Designing a minibinder for a Mycolicibacterium helix-turn-helix protein

The target is a helix-turn-helix protein from Mycolicibacterium.

Target sequence: MVRVPLSPEQIRAGQRLGALIRTARAGRAPDEIARAAGISPETLRKIEVGRMPSPSFGTVVGLCEALGLPLQQAVEVWRGDGDEQIAI

Starting binder sequence: SDKEIARLIDEISFSEFMEYLDRYEKKAAKEGRTIEDLFEKPFDMSREGIFKLLKEILEFLNQ

The predicted pose of the binder on its target:
Amino acid sequence: MVRVPLSPEQIRAGQRLGALIRTARAGRAPDEIARAAGISPETLRKIEVGRMPSPSFGTVVGLCEALGLPLQQAVEVWRGDGDEQIAI
Amino acid sequence: SDKEIARLIDEISFSEFMEYLDRYEKKAAKEGRTIEDLFEKPFDMSREGIFKLLKEILEFLNQ
């Protein structure tokens, strides 16, 4: 739950994070991943498409764990550091 | 306290966590440290590992 308005930069960071999560989930069932992370499939969908750009820290950790993503990769993607995630 | 830190895992947003991490990085750089030291190898993604991460960040920021 976001209590302070996100900056445009934070919104873009959350969209990058959602894209990372969507790519990592790929062919796995959203219901299974959402359950493992303790969220609804609808919430997972919102996160993946960038409609919920700043999920709770615990949710991001849970998604990373369910998907086999290192937390450091979520940090890098959020910051836009770009070594592994830059498509350009 | 440890109990408050454990609760924060579920209460803070990822953007708030990133703000704490950015503050940590700026302060740590003044002492010649990097955030790489926070992310042990291999990094423990368990709740205990995440607790240790947040505890280190918040305690360092309160110094």

All structures and outcomes here are computed predictions, and none has been checked by experiment.

1. Problem: Binder Ile50, in helix 4, rests against target Phe57 and Val61. What does the swap p.Ile50Glu do? Solution: It is predicted to impair binding. Glu50 touches the same residues, probably at the cost of putting a charge against a nonpolar surface. The starting design remains the parent sequence, which changes only when a variant is favored over it.

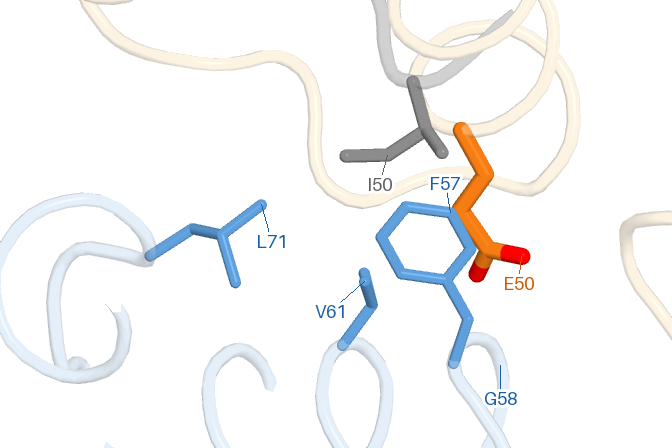
The swap p.Ile50Glu, with the old side chain gray, the new one orange and target Phe57, Gly58, Val61 and Leu71 blue. These views use one predicted model apiece and draw its polar contacts as dashes; the text goes by what most predictions agree on, which may be fewer bonds.

2. Problem: Binder Ile9 hydrogen-bonds to target Gly58 through the backbone, Ser13 and Ser15 bond to target Ser54, Ser15 touches target Trp78, and Ile50 meets target Phe57 and Val61. How do p.Ile9Met, p.Ser13Leu, p.Ser15Asn and p.Ile50Gly fare together? Solution: The modelled interaction gets stronger, and all four enter the parent sequence. Met9 adds contact with target Phe57, Leu13 with target Arg3 and Asn15 with target Leu6, while Gly50 hardly reaches the target. Binder Glu11 and Glu16 also engage Arg3. The broader interface may explain the gain, but no swap can be credited alone.

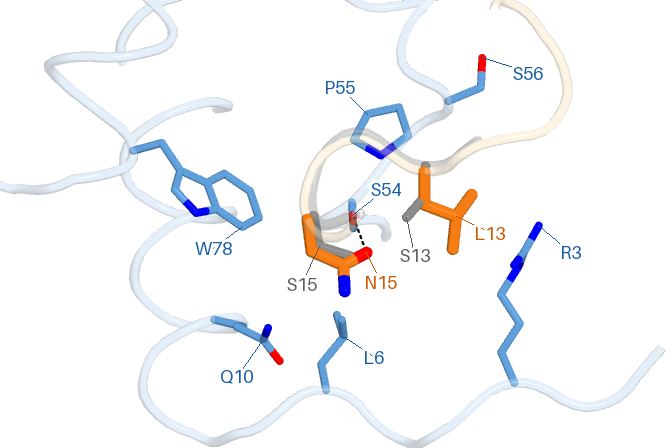
The swaps p.Ser15Asn and p.Ser13Leu near target Arg3, Leu6, Ser54 and Trp78.

3. Problem: Binder Asp44 has no stable contact, Ser46 grazes target Val61 and Glu65, and Gly50 grazes target Phe57 and Val61. What follows from p.Asp44Ser, p.Ser46Thr and p.Gly50Arg? Solution: The variant is strongly disfavored by the calculation. Arg50 presses on target Phe57, Gly58 and Val61, and binder Met9 loses its backbone bond to Gly58. The long, charged side chain may crowd this region.

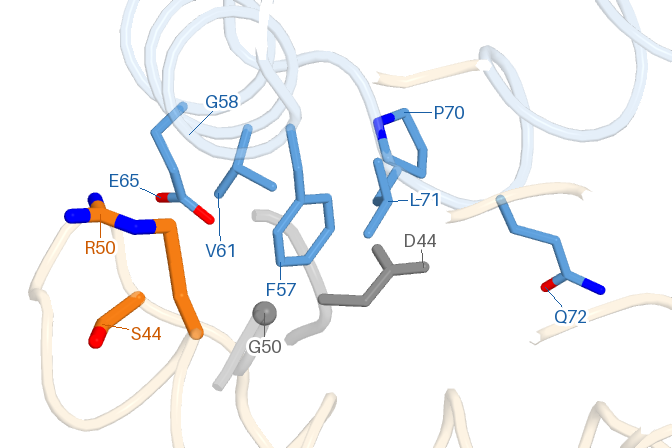
The swaps p.Gly50Arg and p.Asp44Ser, with target Phe57, Gly58, Val61 and Glu65.

4. Problem: Binder Met9 and Phe17 touch target Phe57, Met9 bonds to target Gly58, and Asn15 sits among target Leu6, Ser54 and Trp78. What about p.Met9Glu, p.Asn15His and p.Phe17Leu? Solution: They are expected to hurt badly. No reliable bound arrangement emerges, so contacts cannot explain the result. Poorer nonpolar cover for Phe57 is one possibility.

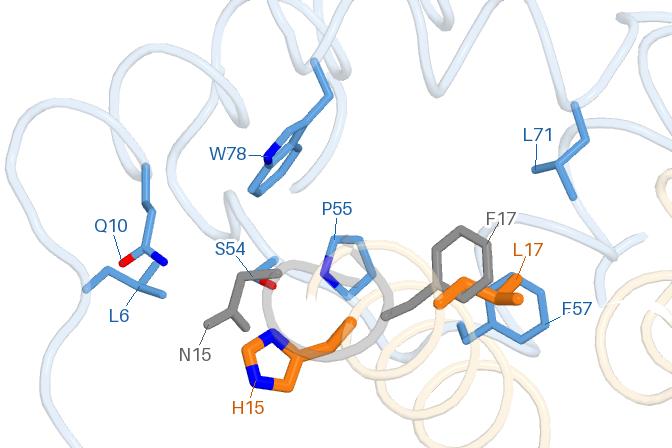
The swaps p.Asn15His and p.Phe17Leu, overlaid on the parent's pose beside target Ser54, Phe57 and Trp78.

5. Problem: Binder loop residue Ser46 lightly brushes target Val61 and Glu65. How does p.Ser46Lys compare? Solution: The modelled interaction gets weaker. Lys46 lies against Glu65 but forms no salt bridge despite the opposite charges. The contacts leave the decline unexplained.

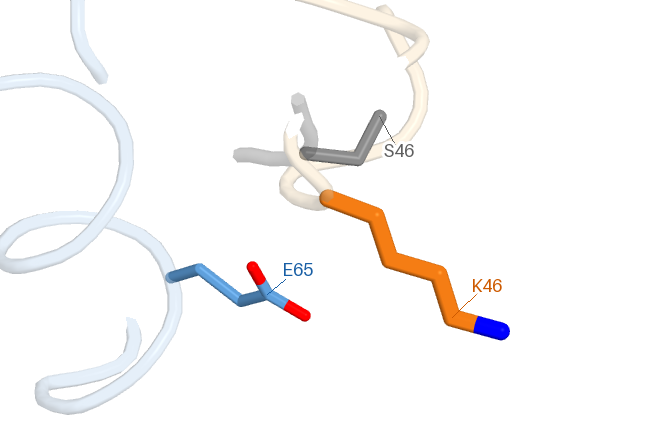
The swap p.Ser46Lys beside target Glu65.

6. Problem: Binder Asn15 bonds to target Ser54, Asp22 forms a salt bridge with target Arg79, and Arg47 skims target Gly58, Val61 and Glu65. What do p.Asn15Gln, p.Asp22Leu and p.Arg47His do? Solution: They are predicted to impair binding greatly. Gln15 bonds to Ser54 only through the backbone, Leu22 loses the salt bridge, and binder Glu19 loses its bond to target Gln10. These polar losses probably add up.

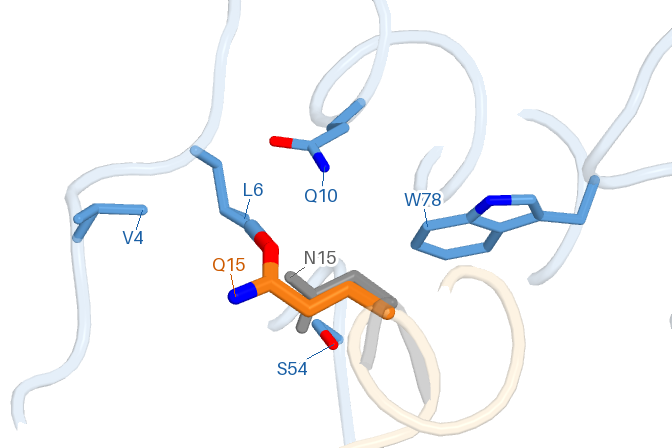
The swap p.Asn15Gln among target Leu6, Gln10, Ser54 and Trp78.

7. Problem: Binder Met9 meets target Phe57 and Gly58, Asn15 meets target Leu6, Ser54 and Trp78, Asp44 has no lasting partner, and Met45 lies on target Gly68 to Pro70. How do p.Met9Ile, p.Asn15Ser, p.Asp44Ser and p.Met45Tyr fare? Solution: This set is expected to hurt. Ile9 and Tyr45 keep the same partners, but Ser15 misses Leu6, and binder Phe14 loses its backbone bond to Ser54. A looser fit there may be responsible.

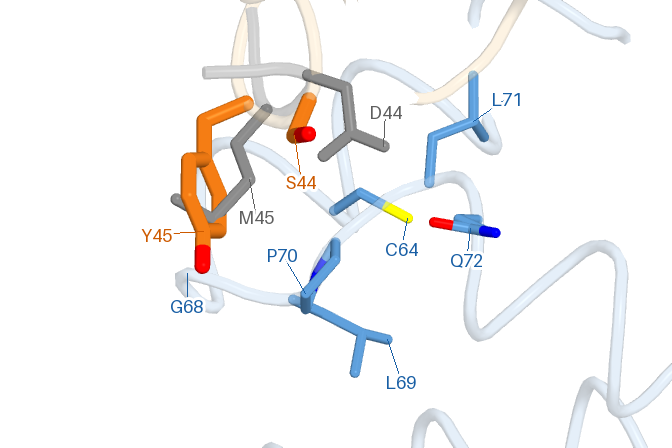
The swaps p.Met45Tyr and p.Asp44Ser near target Gly68, Leu69 and Pro70.

8. Problem: Binder Ile12 lies on target Phe57 and Leu13 on target Arg3, while Lys41 lacks a stable contact and Gly50 skims target Phe57 and Val61. What comes of p.Ile12Lys, p.Leu13Trp, p.Lys41Tyr and p.Gly50Tyr? Solution: The modelled interaction gets much weaker. Trp13 adds target Pro55 and Ser56, and Tyr50 reaches target Leu71. However, Lys12 keeps only its backbone bond to Phe57, and binder Glu11 and Glu16 release Arg3. The new contacts apparently cannot repay these losses.

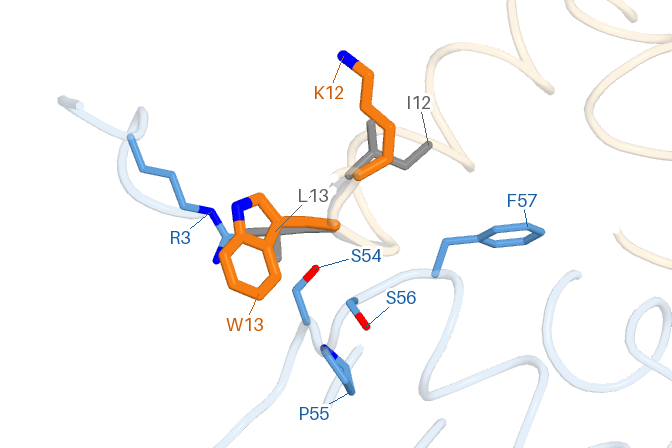
The swaps p.Leu13Trp and p.Ile12Lys, with target Arg3, Pro55, Ser56 and Phe57.

9. Problem: Binder Glu11 and Glu16 hold target Arg3, Phe17 touches target Phe57, and Glu25 pairs with target Arg79. What is the effect of p.Glu11Lys, p.Glu16Arg, p.Phe17Ile and p.Glu25Asp? Solution: The calculation heavily disfavors the variant and cannot place it with confidence. With no contacts to inspect, repulsion between Arg3 and the new positive charges is only a plausible guess.

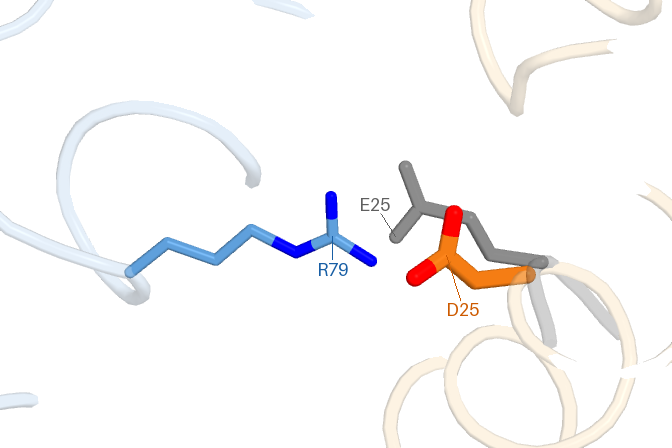
The swap p.Glu25Asp, overlaid on the parent's pose near target Arg79.

10. Problem: Binder Met45 rests on the target loop at Gly68, Leu69 and Pro70. What does p.Met45Asn do? Solution: It is predicted to improve binding and joins the parent sequence. Asn45 hydrogen-bonds to the backbone of target Leu69 and Leu71. A short amide likely suits these exposed backbone groups better than a nonpolar chain does.

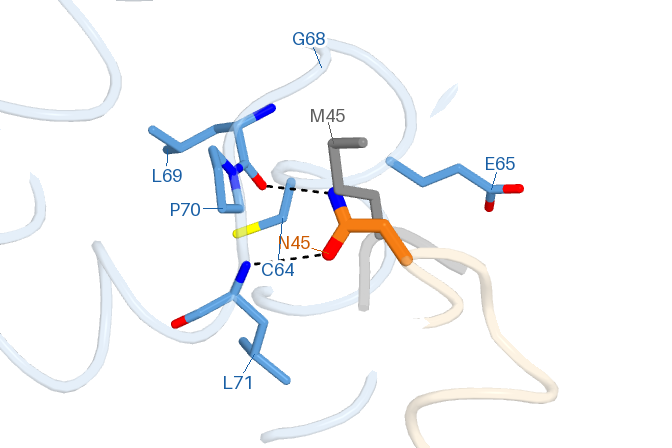
The swap p.Met45Asn beside target Gly68, Leu69, Pro70 and Leu71.

11. Problem: In binder helix 2, Asn15 bonds to target Ser54, Phe17 touches target Phe57, and Leu21 touches target Val75. How do p.Asn15Trp, p.Phe17Tyr and p.Leu21Phe compare? Solution: They are expected to hurt considerably. Trp15 gains target Gln10 and Phe21 gains target Arg79, but a bond to Ser54 disappears, as do several contacts with target Arg3. The added bulk may disturb the fit.

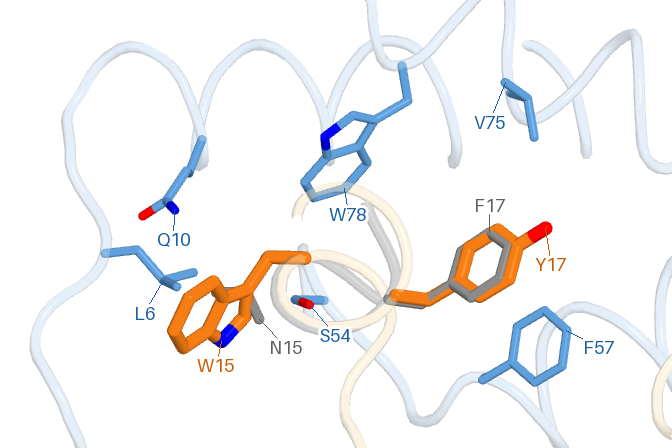
The swaps p.Asn15Trp and p.Phe17Tyr among target Gln10, Ser54, Phe57 and Trp78.

12. Problem: Binder Glu11 and Glu16 engage target Arg3, while Ile12 and Phe17 lie against target Phe57. What follows from p.Glu11Asp, p.Ile12Phe, p.Glu16Gln and p.Phe17Leu? Solution: The modelled interaction weakens sharply. Asp11 and Gln16 let go of Arg3. Leu17 still touches Phe57, but Phe12 retains only its backbone bond. Losing both the salt bridge and the isoleucine's fit is a likely cause.

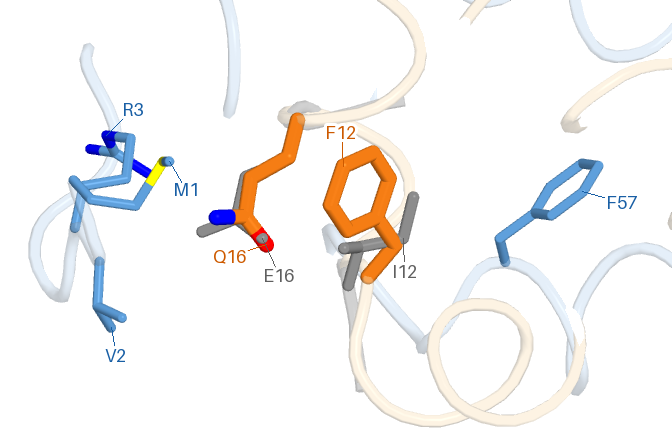
The swaps p.Ile12Phe and p.Glu16Gln, with target Met1, Val2, Arg3 and Phe57.

13. Problem: Binder Phe39, in helix 3, leans on target Gln72. What happens with p.Phe39Ser? Solution: The swap is disfavored by the calculation. Ser39 makes no stable contact, and binder Asn45 loses its bond to target Leu71. The ring probably both covers target surface and steadies the neighboring binder loop.

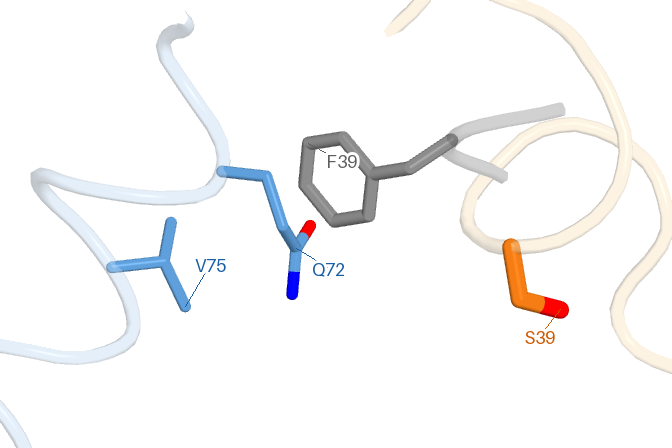
The swap p.Phe39Ser near target Gln72 and Val75.

14. Problem: Binder Ala6 has no lasting contact, Met18 lies on target Val75, Trp78 and Arg79, and Ser46 grazes target Val61 and Glu65. What about p.Ala6Glu, p.Met18Asn and p.Ser46Asn? Solution: They are expected to help, and all three enter the parent sequence. Glu6 stays free, Asn18 keeps only Trp78, and Asn46 settles against Glu65. Binder Phe14 gains target Ala74 and Val75, while binder Leu21 and Phe43 lose contacts. Better seating of Phe14 may contribute, but the responsible swap is unknown.

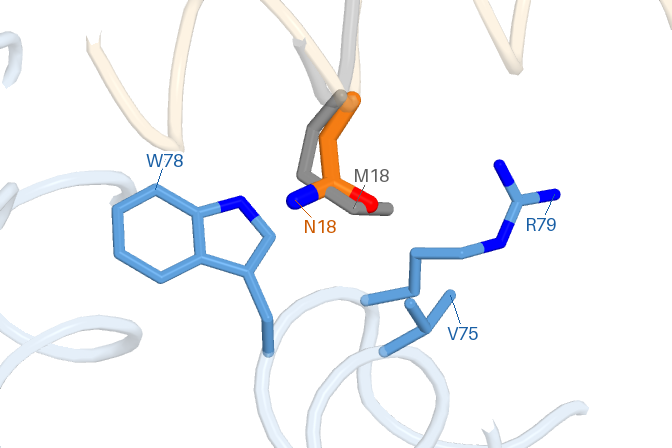
The swap p.Met18Asn beside target Val75, Trp78 and Arg79.

15. Problem: Binder Glu16 forms a salt bridge with target Arg3. How does p.Glu16Asp fare? Solution: It is predicted to impair binding. Asp16 keeps the bridge, so the contacts offer no explanation, though the shorter side chain may reach Arg3 less comfortably.

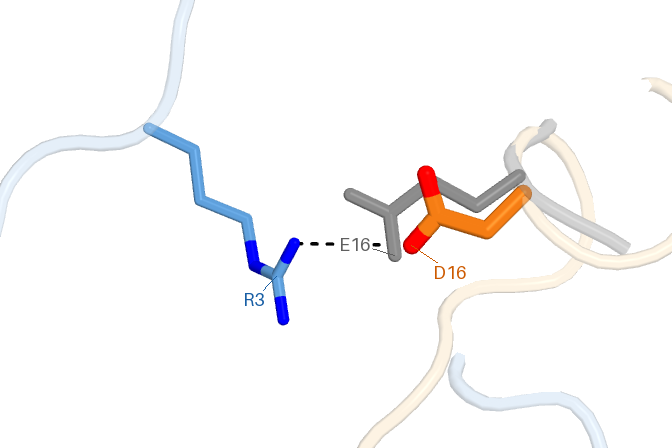
The swap p.Glu16Asp beside target Arg3.

16. Problem: Binder Ile12 meets target Phe57, Glu16 pairs with target Arg3, Asn46 touches target Glu65, and Gly50 skims target Phe57 and Val61. What do p.Ile12Ala, p.Glu16Asn, p.Asn46Ser and p.Gly50His do? Solution: The modelled interaction becomes far weaker. The binder shifts, with Asn16 turning to target Ser54 and His50 meeting target Val61 and Leu71. Binder positions 9 and 12 lose their backbone bonds to target Gly58 and Phe57. Less bulk at 12 and more at 50 may together unseat it.

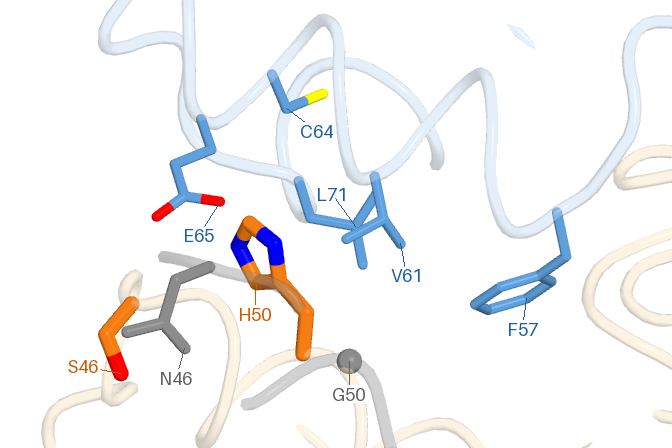
The swaps p.Gly50His and p.Asn46Ser, with target Phe57, Val61, Glu65 and Leu71.

17. Problem: Binder Asn15 touches target Leu6 and Trp78 and hydrogen-bonds to target Ser54. What does p.Asn15His do alone? Solution: Predicted binding is essentially unchanged, and the parent sequence keeps Asn15. His15 preserves these contacts and adds target Gln10, while binder Asn45 loses a bond to target Cys64. This suggests that the other swaps drove the decline in variant 4, although its parent differed.

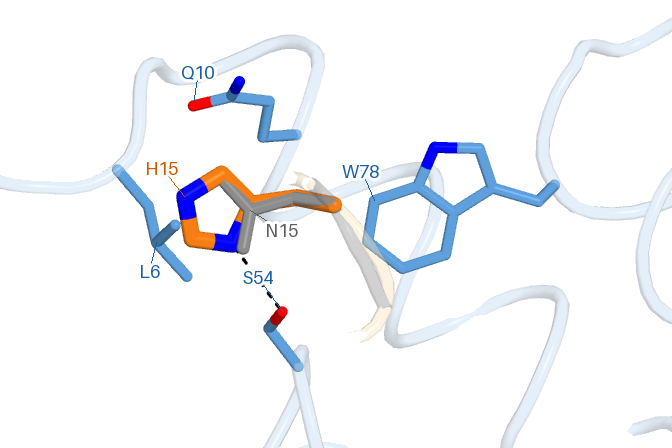
The swap p.Asn15His among target Leu6, Gln10, Ser54 and Trp78.

The best design overall is variant 14, which the calculation favors far above the start, with a confidently predicted interface. It carries p.Ala6Glu, p.Ile9Met, p.Ser13Leu, p.Ser15Asn, p.Met18Asn, p.Met45Asn, p.Ser46Asn and p.Ile50Gly.

Final binder sequence: SDKEIERLMDEILFNEFNEYLDRYEKKAAKEGRTIEDLFEKPFDNNREGGFKLLKEILEFLNQ

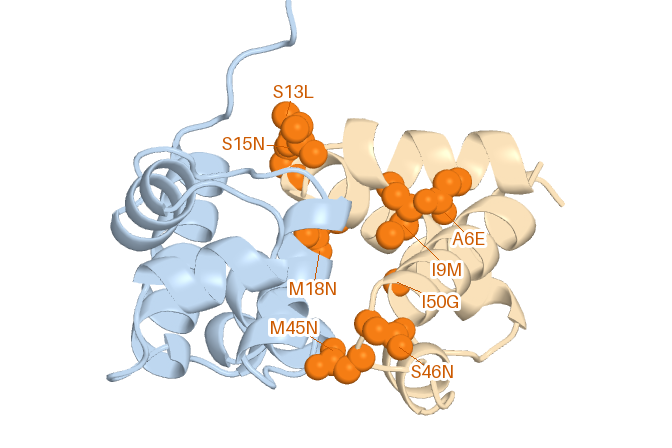
The final complex, with the target pale blue, the binder pale orange and side chains that differ from the start as orange spheres.

The predictions favor a nonpolar center, with binder Met9, Ile12, Phe14, Phe17 and Leu54 around target Phe57, and backbone bonds along the target from Ser54 to Gly58. Binder Phe14 also reaches target Val75 and Trp78, and a large nonpolar residue at binder position 39 covers target Gln72 and Val75.

Around that center, they favor well-matched polar groups on the binder: glutamate at 16 for target Arg3, asparagine or histidine at 15 for target Ser54, and asparagine at 45 for the target backbone near Leu69. Acidic residues at 22 and 25 pair with target Arg79, though neither is tested alone.

They disfavor a shorter acid at binder position 16, serine at 39, lysine at 46 and glutamate at 50. On the less certain evidence of combined swaps, they also favor keeping position 50 small, keeping charges away from target Phe57, and avoiding added bulk that costs the bonds to target Arg3 or Ser54.